Client: How does a binder cover a site that mixes oily aromatic rings with positively charged arginines? My target is a bacterial plasmid stabilization protein.

Target sequence: MKVIFTPLAERQIGDLHRYITEASGFETGADRYIVRIVEYCLGLELFPERGRLRDDLLPGLRTIGFERRVTIAYLVMNDTLLIEGIYYGGQDIDGAYSD

Starting 88-residue minibinder: GVKIKSIEHMLEILEELEELLLEKYEEYVKDGGGEKEFNEYYEDYKEALAYFEKNIKKATKKQDDRLDDVFIRLMDIVWYFRDAVANN

Here is the predicted structure of the unmutated complex.
């Protein structure tokens, strides 16, 4: 199975890195936290259905928390796990799929 | 007299600063006090993180893991504090 990040997910990772770096001044810590998030996303392929199904937001969408501060939204296809978005604080995801 | 000028000692200091930040955040949420002290402790915490940025290669893996955990707990507190201030 292959894990793919959408352009939105990639942009959200960059934004989170920038936020942590600017707020803390600790770029090495921000780098390592981003690596942990990315590694967690890659590891989802081992047990892809462990996330909570959120058909209410988008059909087939799953969400899973990482360390209670980050919500990862993803889709499971035959050979692909697609990271749709990465949300800090958890509450923004409902707004991201509002329509 | 113990010579405790080490990564371990600095980790303990960071954890103490975290407690002070949390206390002032809770004071702010309760009655709007403590913002000045929060900001002062936050600057101290950033200076301590600058120490670790300069000394990152001296830490063991366990010390790095502990540092990353306290760092992320602080970022959580800072995020909530900034949100509380912004939503006044």
């Amino acid at each position: 199975m292959k894990v793919i990040f959408t352009p939105l997910a990639e942009r959200q990772i960059g934004d989170l890195h920038r936020y942590i770096t600017e707020a803390s001044g600790f770029e090495t810590g921000a780098d390592r936290y981003i690596v942990r998030i990315v590694e967690y996303c890659l590891g989802l392929e081992l047990f892809p259905e462990r996330g909570r199904l959120r058909d209410d937001l988008l059909p087939g969408l799953r969400t899973i928390g990482f360390e209670r501060r980050v919500t990862i939204a993803y889709l499971v296809m035959n050979d692909t796990l697609l990271i749709e978005g990465i949300y800090y604080g958890g509450q923004d995801i409902d707004g991201a799929y509002s329509d | 007299g113990v010579k405790i000028k080490s990564i371990e000692h600095m980790l303990e200091i960071l954890e103490e600063l975290e407690e002070l930040l949390l206390e002032k955040y809770e004071e702010y949420v309760k009655d709007g006090g403590g913002e000045k002290e929060f900001n002062e402790y936050y600057e101290d915490y950033k200076e301590a993180l600058a120490y670790f940025e300069k000394n990152i290669k001296k830490a063991t893996k366990k010390q790095d893991d502990r540092l990353d955990d306290v760092f992320i707990r602080l970022m959580d507190i800072v995020w909530y504090f900034r949100d509380a201030v912004a939503n006044n």

Consultant: It has to shield nonpolar surface without stranding charges. Here binder helices 2 and 3 surround target Phe26, on a loop, while helix 3 also meets target Tyr19, Ile20, Tyr33, Arg32 and Arg69. All the structures and binding changes we discuss are computed, not measured in the lab.

Client: The first trial pairs F52K with D76L. What is the impact on binding strength?

Consultant: Predicted binding strength decreases sharply. Binder Phe52 rests against target Phe26, and binder Asp76 forms a salt bridge with target Arg69. The variant cannot be placed reliably, so its contacts are unknown. Putting charge beside a ring and removing an arginine's partner could each hurt, but this trial cannot separate them.

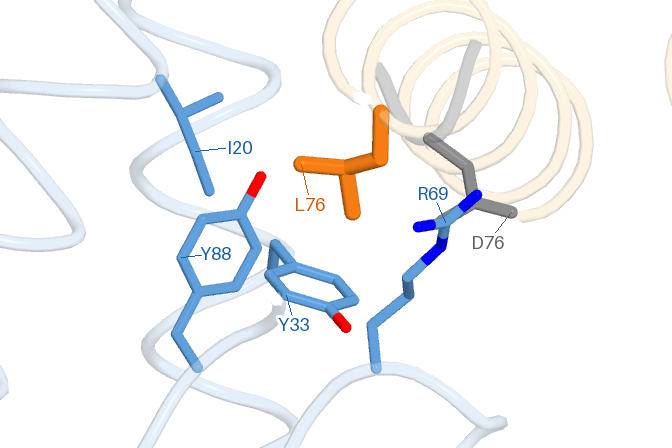
D76L is shown with target Ile20, Tyr33, Arg69 and Tyr88, with the old side chain gray, the new one orange and target residues blue. Each close-up shows one of several predicted models, with close polar atoms joined by dashes; some don't hold up in repeat predictions, and the text doesn't count them.

Client: Is binding gained or reduced with L49F?

Consultant: Reduced, by prediction. Binder Leu49, on helix 2, lies against target Phe26. Phenylalanine is also nonpolar, but its larger, rigid ring may fit poorly there. No dependable arrangement of the complex emerges to confirm that.

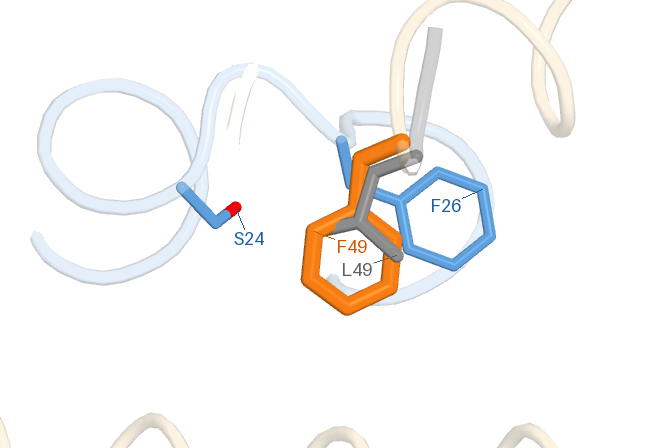
L49F is shown beside target Ser24 and Phe26.

Client: In which direction does L67Y shift affinity?

Consultant: Downward; predicted affinity drops steeply. Binder Leu67 meets the same target Phe26 from helix 3. Where the tyrosine sits is uncertain, but I infer that its bulk and hydroxyl are hard to accommodate in that nonpolar cluster.

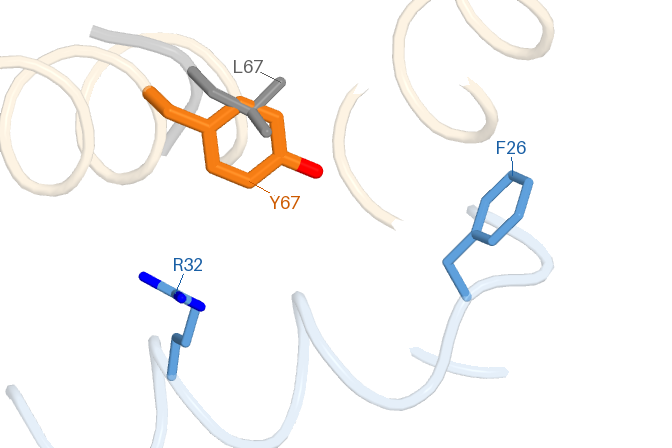
L67Y is shown with target Phe26 and Arg32.

Client: Can you tell me whether F71W damages the interface?

Consultant: No, binding is expected to hold. Binder Phe71 covers target Ile20, Ser24, Phe26 and Gly29, and tryptophan reaches the same residues, with small shifts in neighboring contacts. Either ring apparently serves, and without a gain the swap is not kept.

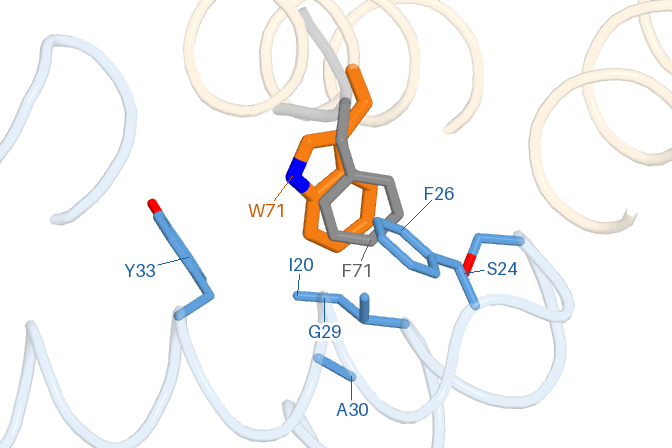
F71W is shown among target Ile20, Ser24, Phe26, Gly29, Ala30 and Tyr33.

Client: What happens to affinity when F71L is introduced?

Consultant: Predicted affinity falls, and the binder's placement becomes uncertain. Leucine keeps the nonpolar character but probably cannot span the patch from target Ile20 to Gly29 as a broad ring does.

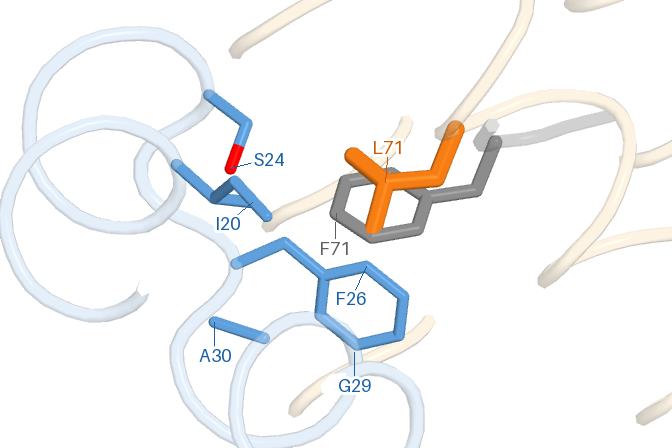
F71L is shown with target Ile20, Ser24, Phe26, Gly29 and Ala30.

Client: How do E53D and I72F together affect binding strength?

Consultant: Computed binding strength decreases. Binder Glu53 touches target Phe26 and hydrogen-bonds to Thr28, while binder Ile72 sits against target Tyr33 and Arg69. Aspartate may fall short, or phenylalanine may be too bulky; with paired swaps and no trustworthy structure, I cannot say which. The starting sequence remains the best design so far.

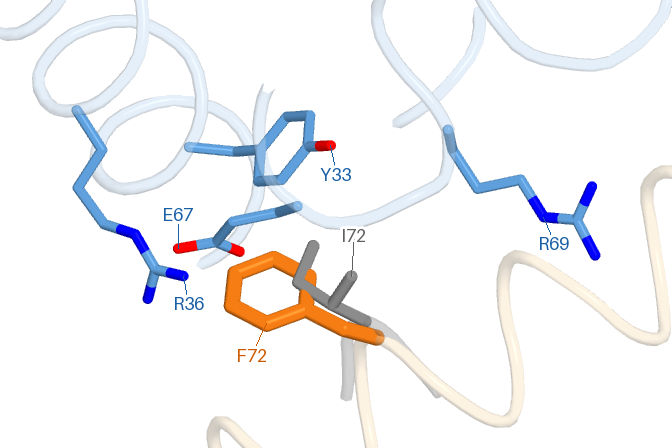
I72F is shown with target Tyr33, Arg36, Glu67 and Arg69.

Client: Does Y80D gain binding or reduce it?

Consultant: Binding is predicted to gain. Binder Tyr80, on helix 3, has no consistent partner, whereas aspartate forms a salt bridge with target Arg69. That charge pairing plausibly outweighs the lost contact between binder Ile72 and the same arginine. Y80D is carried forward.

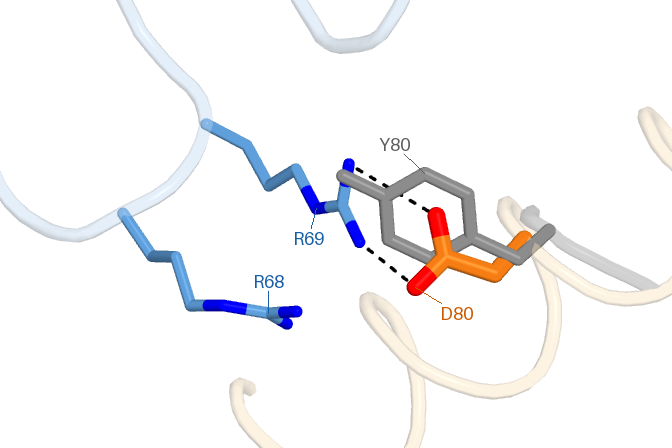
Y80D is shown beside target Arg68 and Arg69.

Client: On that new background, which way does F71S move affinity?

Consultant: Downward; modelled affinity drops a long way, and no convincing bound arrangement remains. Small, polar serine presumably leaves bare the surface around target Ile20 and Phe26 that binder Phe71 covers. That fits leucine losing ground and tryptophan holding it.

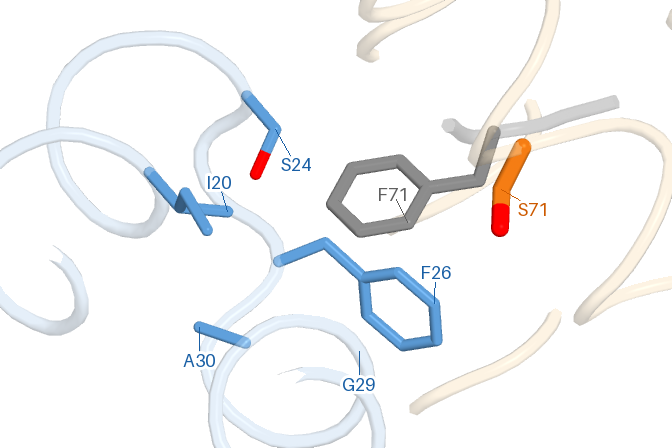
F71S is shown among target Ile20, Ser24, Phe26, Gly29 and Ala30.

Client: Does I72F, as the only new swap, damage the interface?

Consultant: Yes, binding is expected to suffer. Binder Ile72 now touches target Tyr33, and phenylalanine also reaches target Arg32 and Arg36. However, binder Asp76 loses its salt bridge to target Arg69, and binder Glu53 approaches the like-charged target Glu27, though it gains a backbone hydrogen bond there. The ring may win its contacts by shifting the rest of the interface, so Ile72 stays.

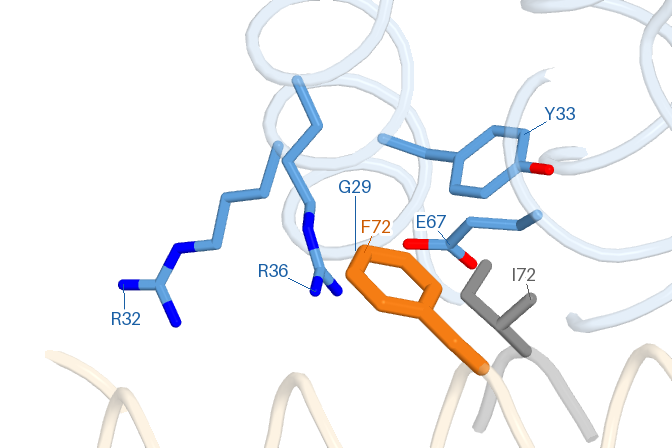
I72F is shown with target Gly29, Arg32, Tyr33, Arg36 and Glu67.

Client: What happens to affinity with Y45M?

Consultant: Predicted affinity rises greatly. Binder Tyr45, on helix 2, only grazes target Ser24, and methionine only grazes target Ala23, so direct contacts do not explain it. Elsewhere, binder Asp68 gains a salt bridge to target Arg36 and the backbone of binder Met75 hydrogen-bonds to target Tyr19, while binder Asp76 loses its bridge to target Arg69. Perhaps the flexible side chain lets the helices settle better. Y45M joins Y80D in the best design so far.

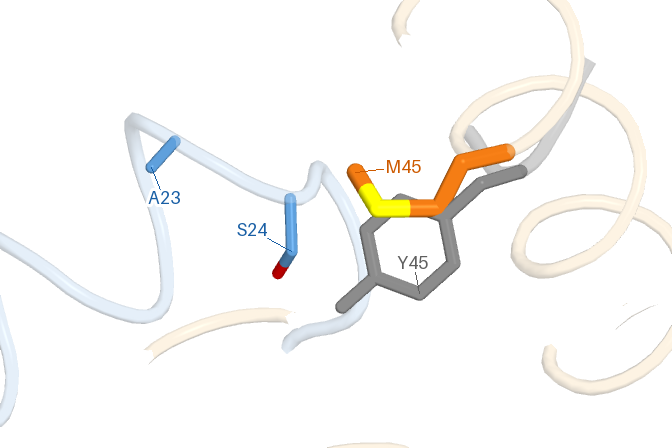
Y45M is shown beside target Ala23 and Ser24.

Client: Identify the impact of F52A on binding strength.

Consultant: Predicted binding strength decreases severely. Alanine removes the ring that binder Phe52 sets against target Phe26, probably leaving a gap, although the variant's geometry is unresolved. This trial shows that a swap at position 52 can be costly by itself.

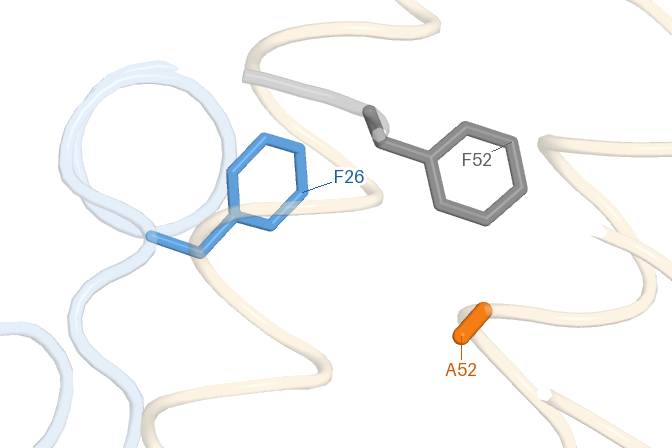
F52A, laid onto the earlier design's pose, is shown with target Phe26.

Client: Is binding gained or reduced with M75Q?

Consultant: Greatly reduced, in the prediction. Binder Met75, on helix 3, lies over target Ile20 and Ser24. Glutamine is similar in length but polar, and burying its amide there could be expensive. There is no reliable complex to check that against.

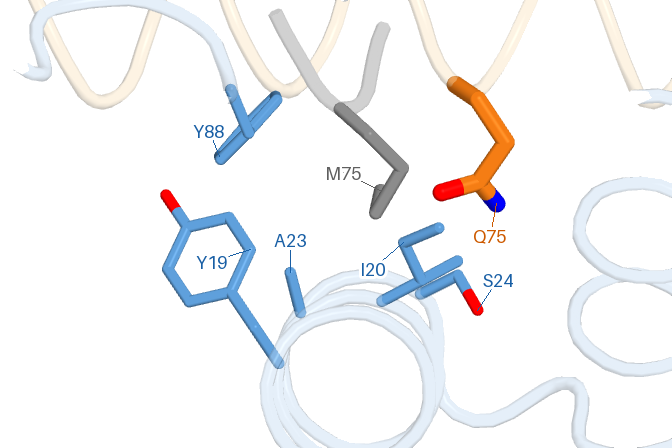
M75Q is shown with target Tyr19, Ile20, Ala23, Ser24 and Tyr88.

Client: Predict the direction in which M75F shifts affinity.

Consultant: Downward; affinity is expected to drop, though less than with glutamine. Phenylalanine keeps target Ile20 and leans on Tyr19, Ala23 and Tyr88, but gives up Ser24. Backbone hydrogen bonds from binder positions 75 and 79 to target Tyr19 disappear, as does the bridge from binder Asp68 to target Arg36. Shape seems to matter along with nonpolar character, and Met75 stays.

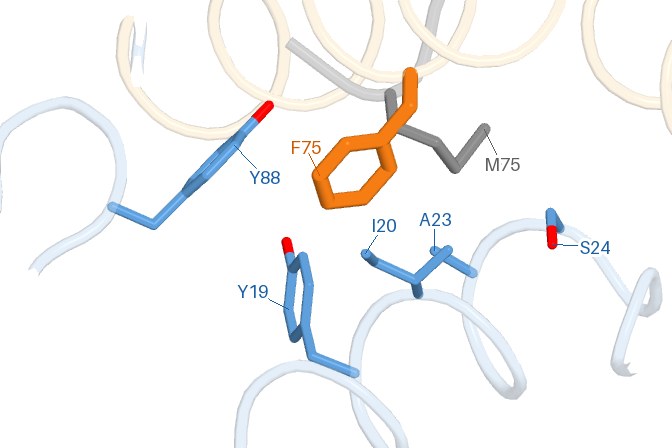
M75F is shown among target Tyr19, Ile20, Ala23, Ser24 and Tyr88.

Client: Would D64L together with W79G damage the interface?

Consultant: No, the pair is predicted to benefit binding. Binder Asp64 forms a salt bridge with target Arg32, which leucine merely brushes. Binder Trp79 rests on target Tyr19 and Tyr88, whereas glycine makes a backbone hydrogen bond to target Arg69. Binder Asp69 also replaces Asp68 as the partner of target Arg36. Removing the large ring may let helix 3 reseat, but neither swap can take the credit alone. Both are carried forward.

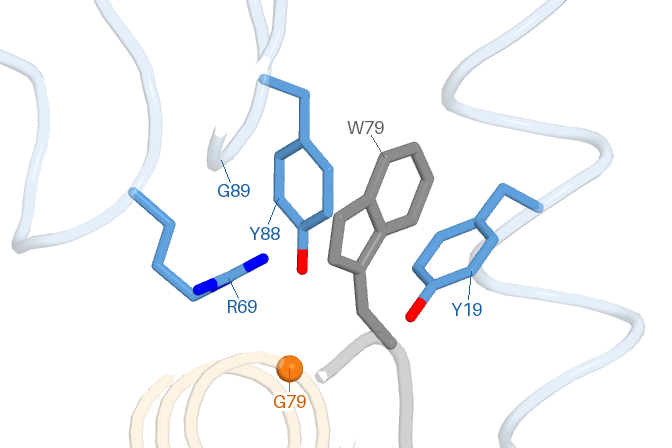
W79G is shown with target Tyr19, Arg69, Tyr88 and Gly89.

Client: What happens to affinity when I72Y and D83W are introduced?

Consultant: Computed affinity falls heavily. Binder Ile72 now nestles among target Tyr33, Arg36, Phe66 and Glu67; tyrosine adds a hydrogen bond to Arg36 but loses Phe66 and Glu67. Binder Asp83 has a salt bridge to target Arg69, while tryptophan only skims target Gly90. Either loss could be responsible, and neither swap is kept.

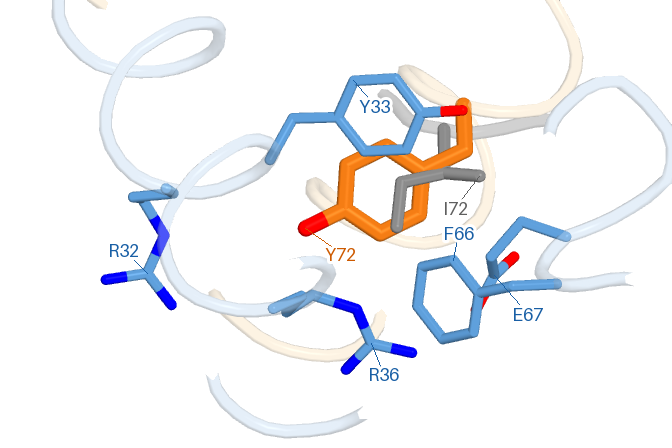
I72Y is shown with target Arg32, Tyr33, Arg36, Phe66 and Glu67.

Client: What impact does D69L have on binding strength?

Consultant: Predicted binding strength is essentially unaffected. Leucine gives up the salt bridge from binder Asp69 to target Arg36, but binder Asp65 and Asp68 both pair with that arginine instead, which probably compensates. The best design so far keeps Asp69.

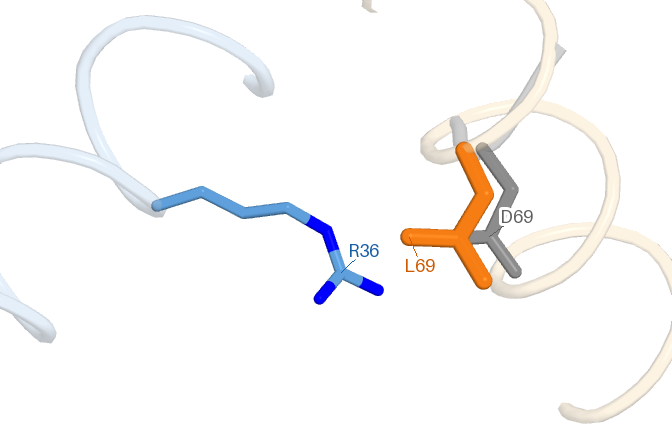
D69L is shown beside target Arg36.

Client: Is binding gained or reduced with E53A and L64K?

Consultant: Neither; modelled binding is about unchanged. Alanine loses the hydrogen bonds from binder Glu53 to target Glu27 and Thr28 but still touches Phe26. Binder Lys64 lies along target Arg32, and binder Asp76 gains a hydrogen bond to the backbone of target Arg68. The lost bonds may be dispensable or simply offset. The pair is not adopted.

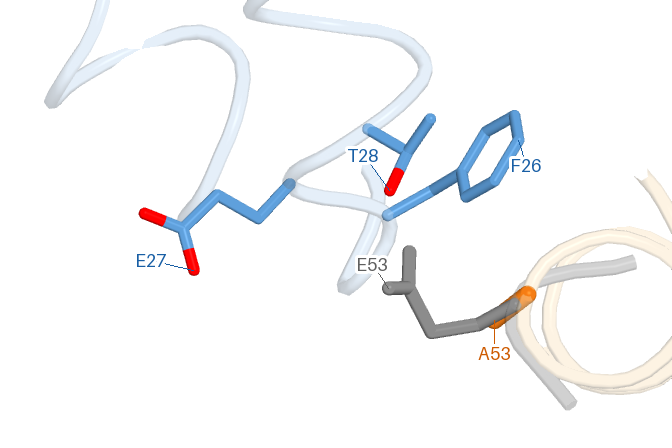
E53A is shown with target Phe26, Glu27 and Thr28.

Client: Which design ranks best overall?

Consultant: The one carrying Y45M, D64L, W79G and Y80D. Its predicted binding is far better than that of the starting design, and its interface is modelled with confidence.

Its sequence is: GVKIKSIEHMLEILEELEELLLEKYEEYVKDGGGEKEFNEYYEDMKEALAYFEKNIKKATKKQLDRLDDVFIRLMDIVGDFRDAVANN

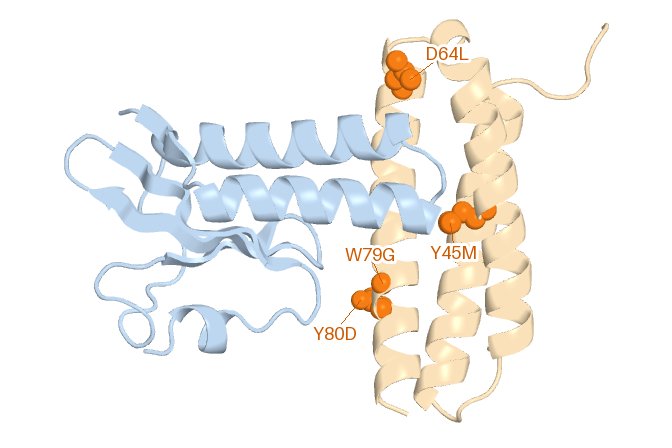
The whole final complex is shown with the target pale blue, the binder pale orange and side chains that differ from the start as orange spheres.

Client: So what does this target want from a binder?

Consultant: The predictions favor a closely fitted nonpolar core. Binder Leu49, Phe52 and Leu67 surround target Phe26, with a large aromatic, phenylalanine or tryptophan, at binder position 71. Flexible binder Met75 suits target Ile20 and Ser24, and binder Ile72 fares better than phenylalanine against target Tyr33.

They also favor acids along helix 3: binder Asp68 and Asp69 facing target Arg32 and Arg36, and binder Asp76, Asp80 and Asp83 facing the target loop that carries Arg68 and Arg69. Neighboring acids can apparently stand in for Asp69. At the binder's margins, they prefer methionine to tyrosine at position 45, and Leu64 with Gly79 as a pair.

They disfavor shrinking binder Phe52 or Phe71, putting polar groups into the core, and adding rings at binder positions 49, 67, 72 or 75, even where a ring touches more of the target.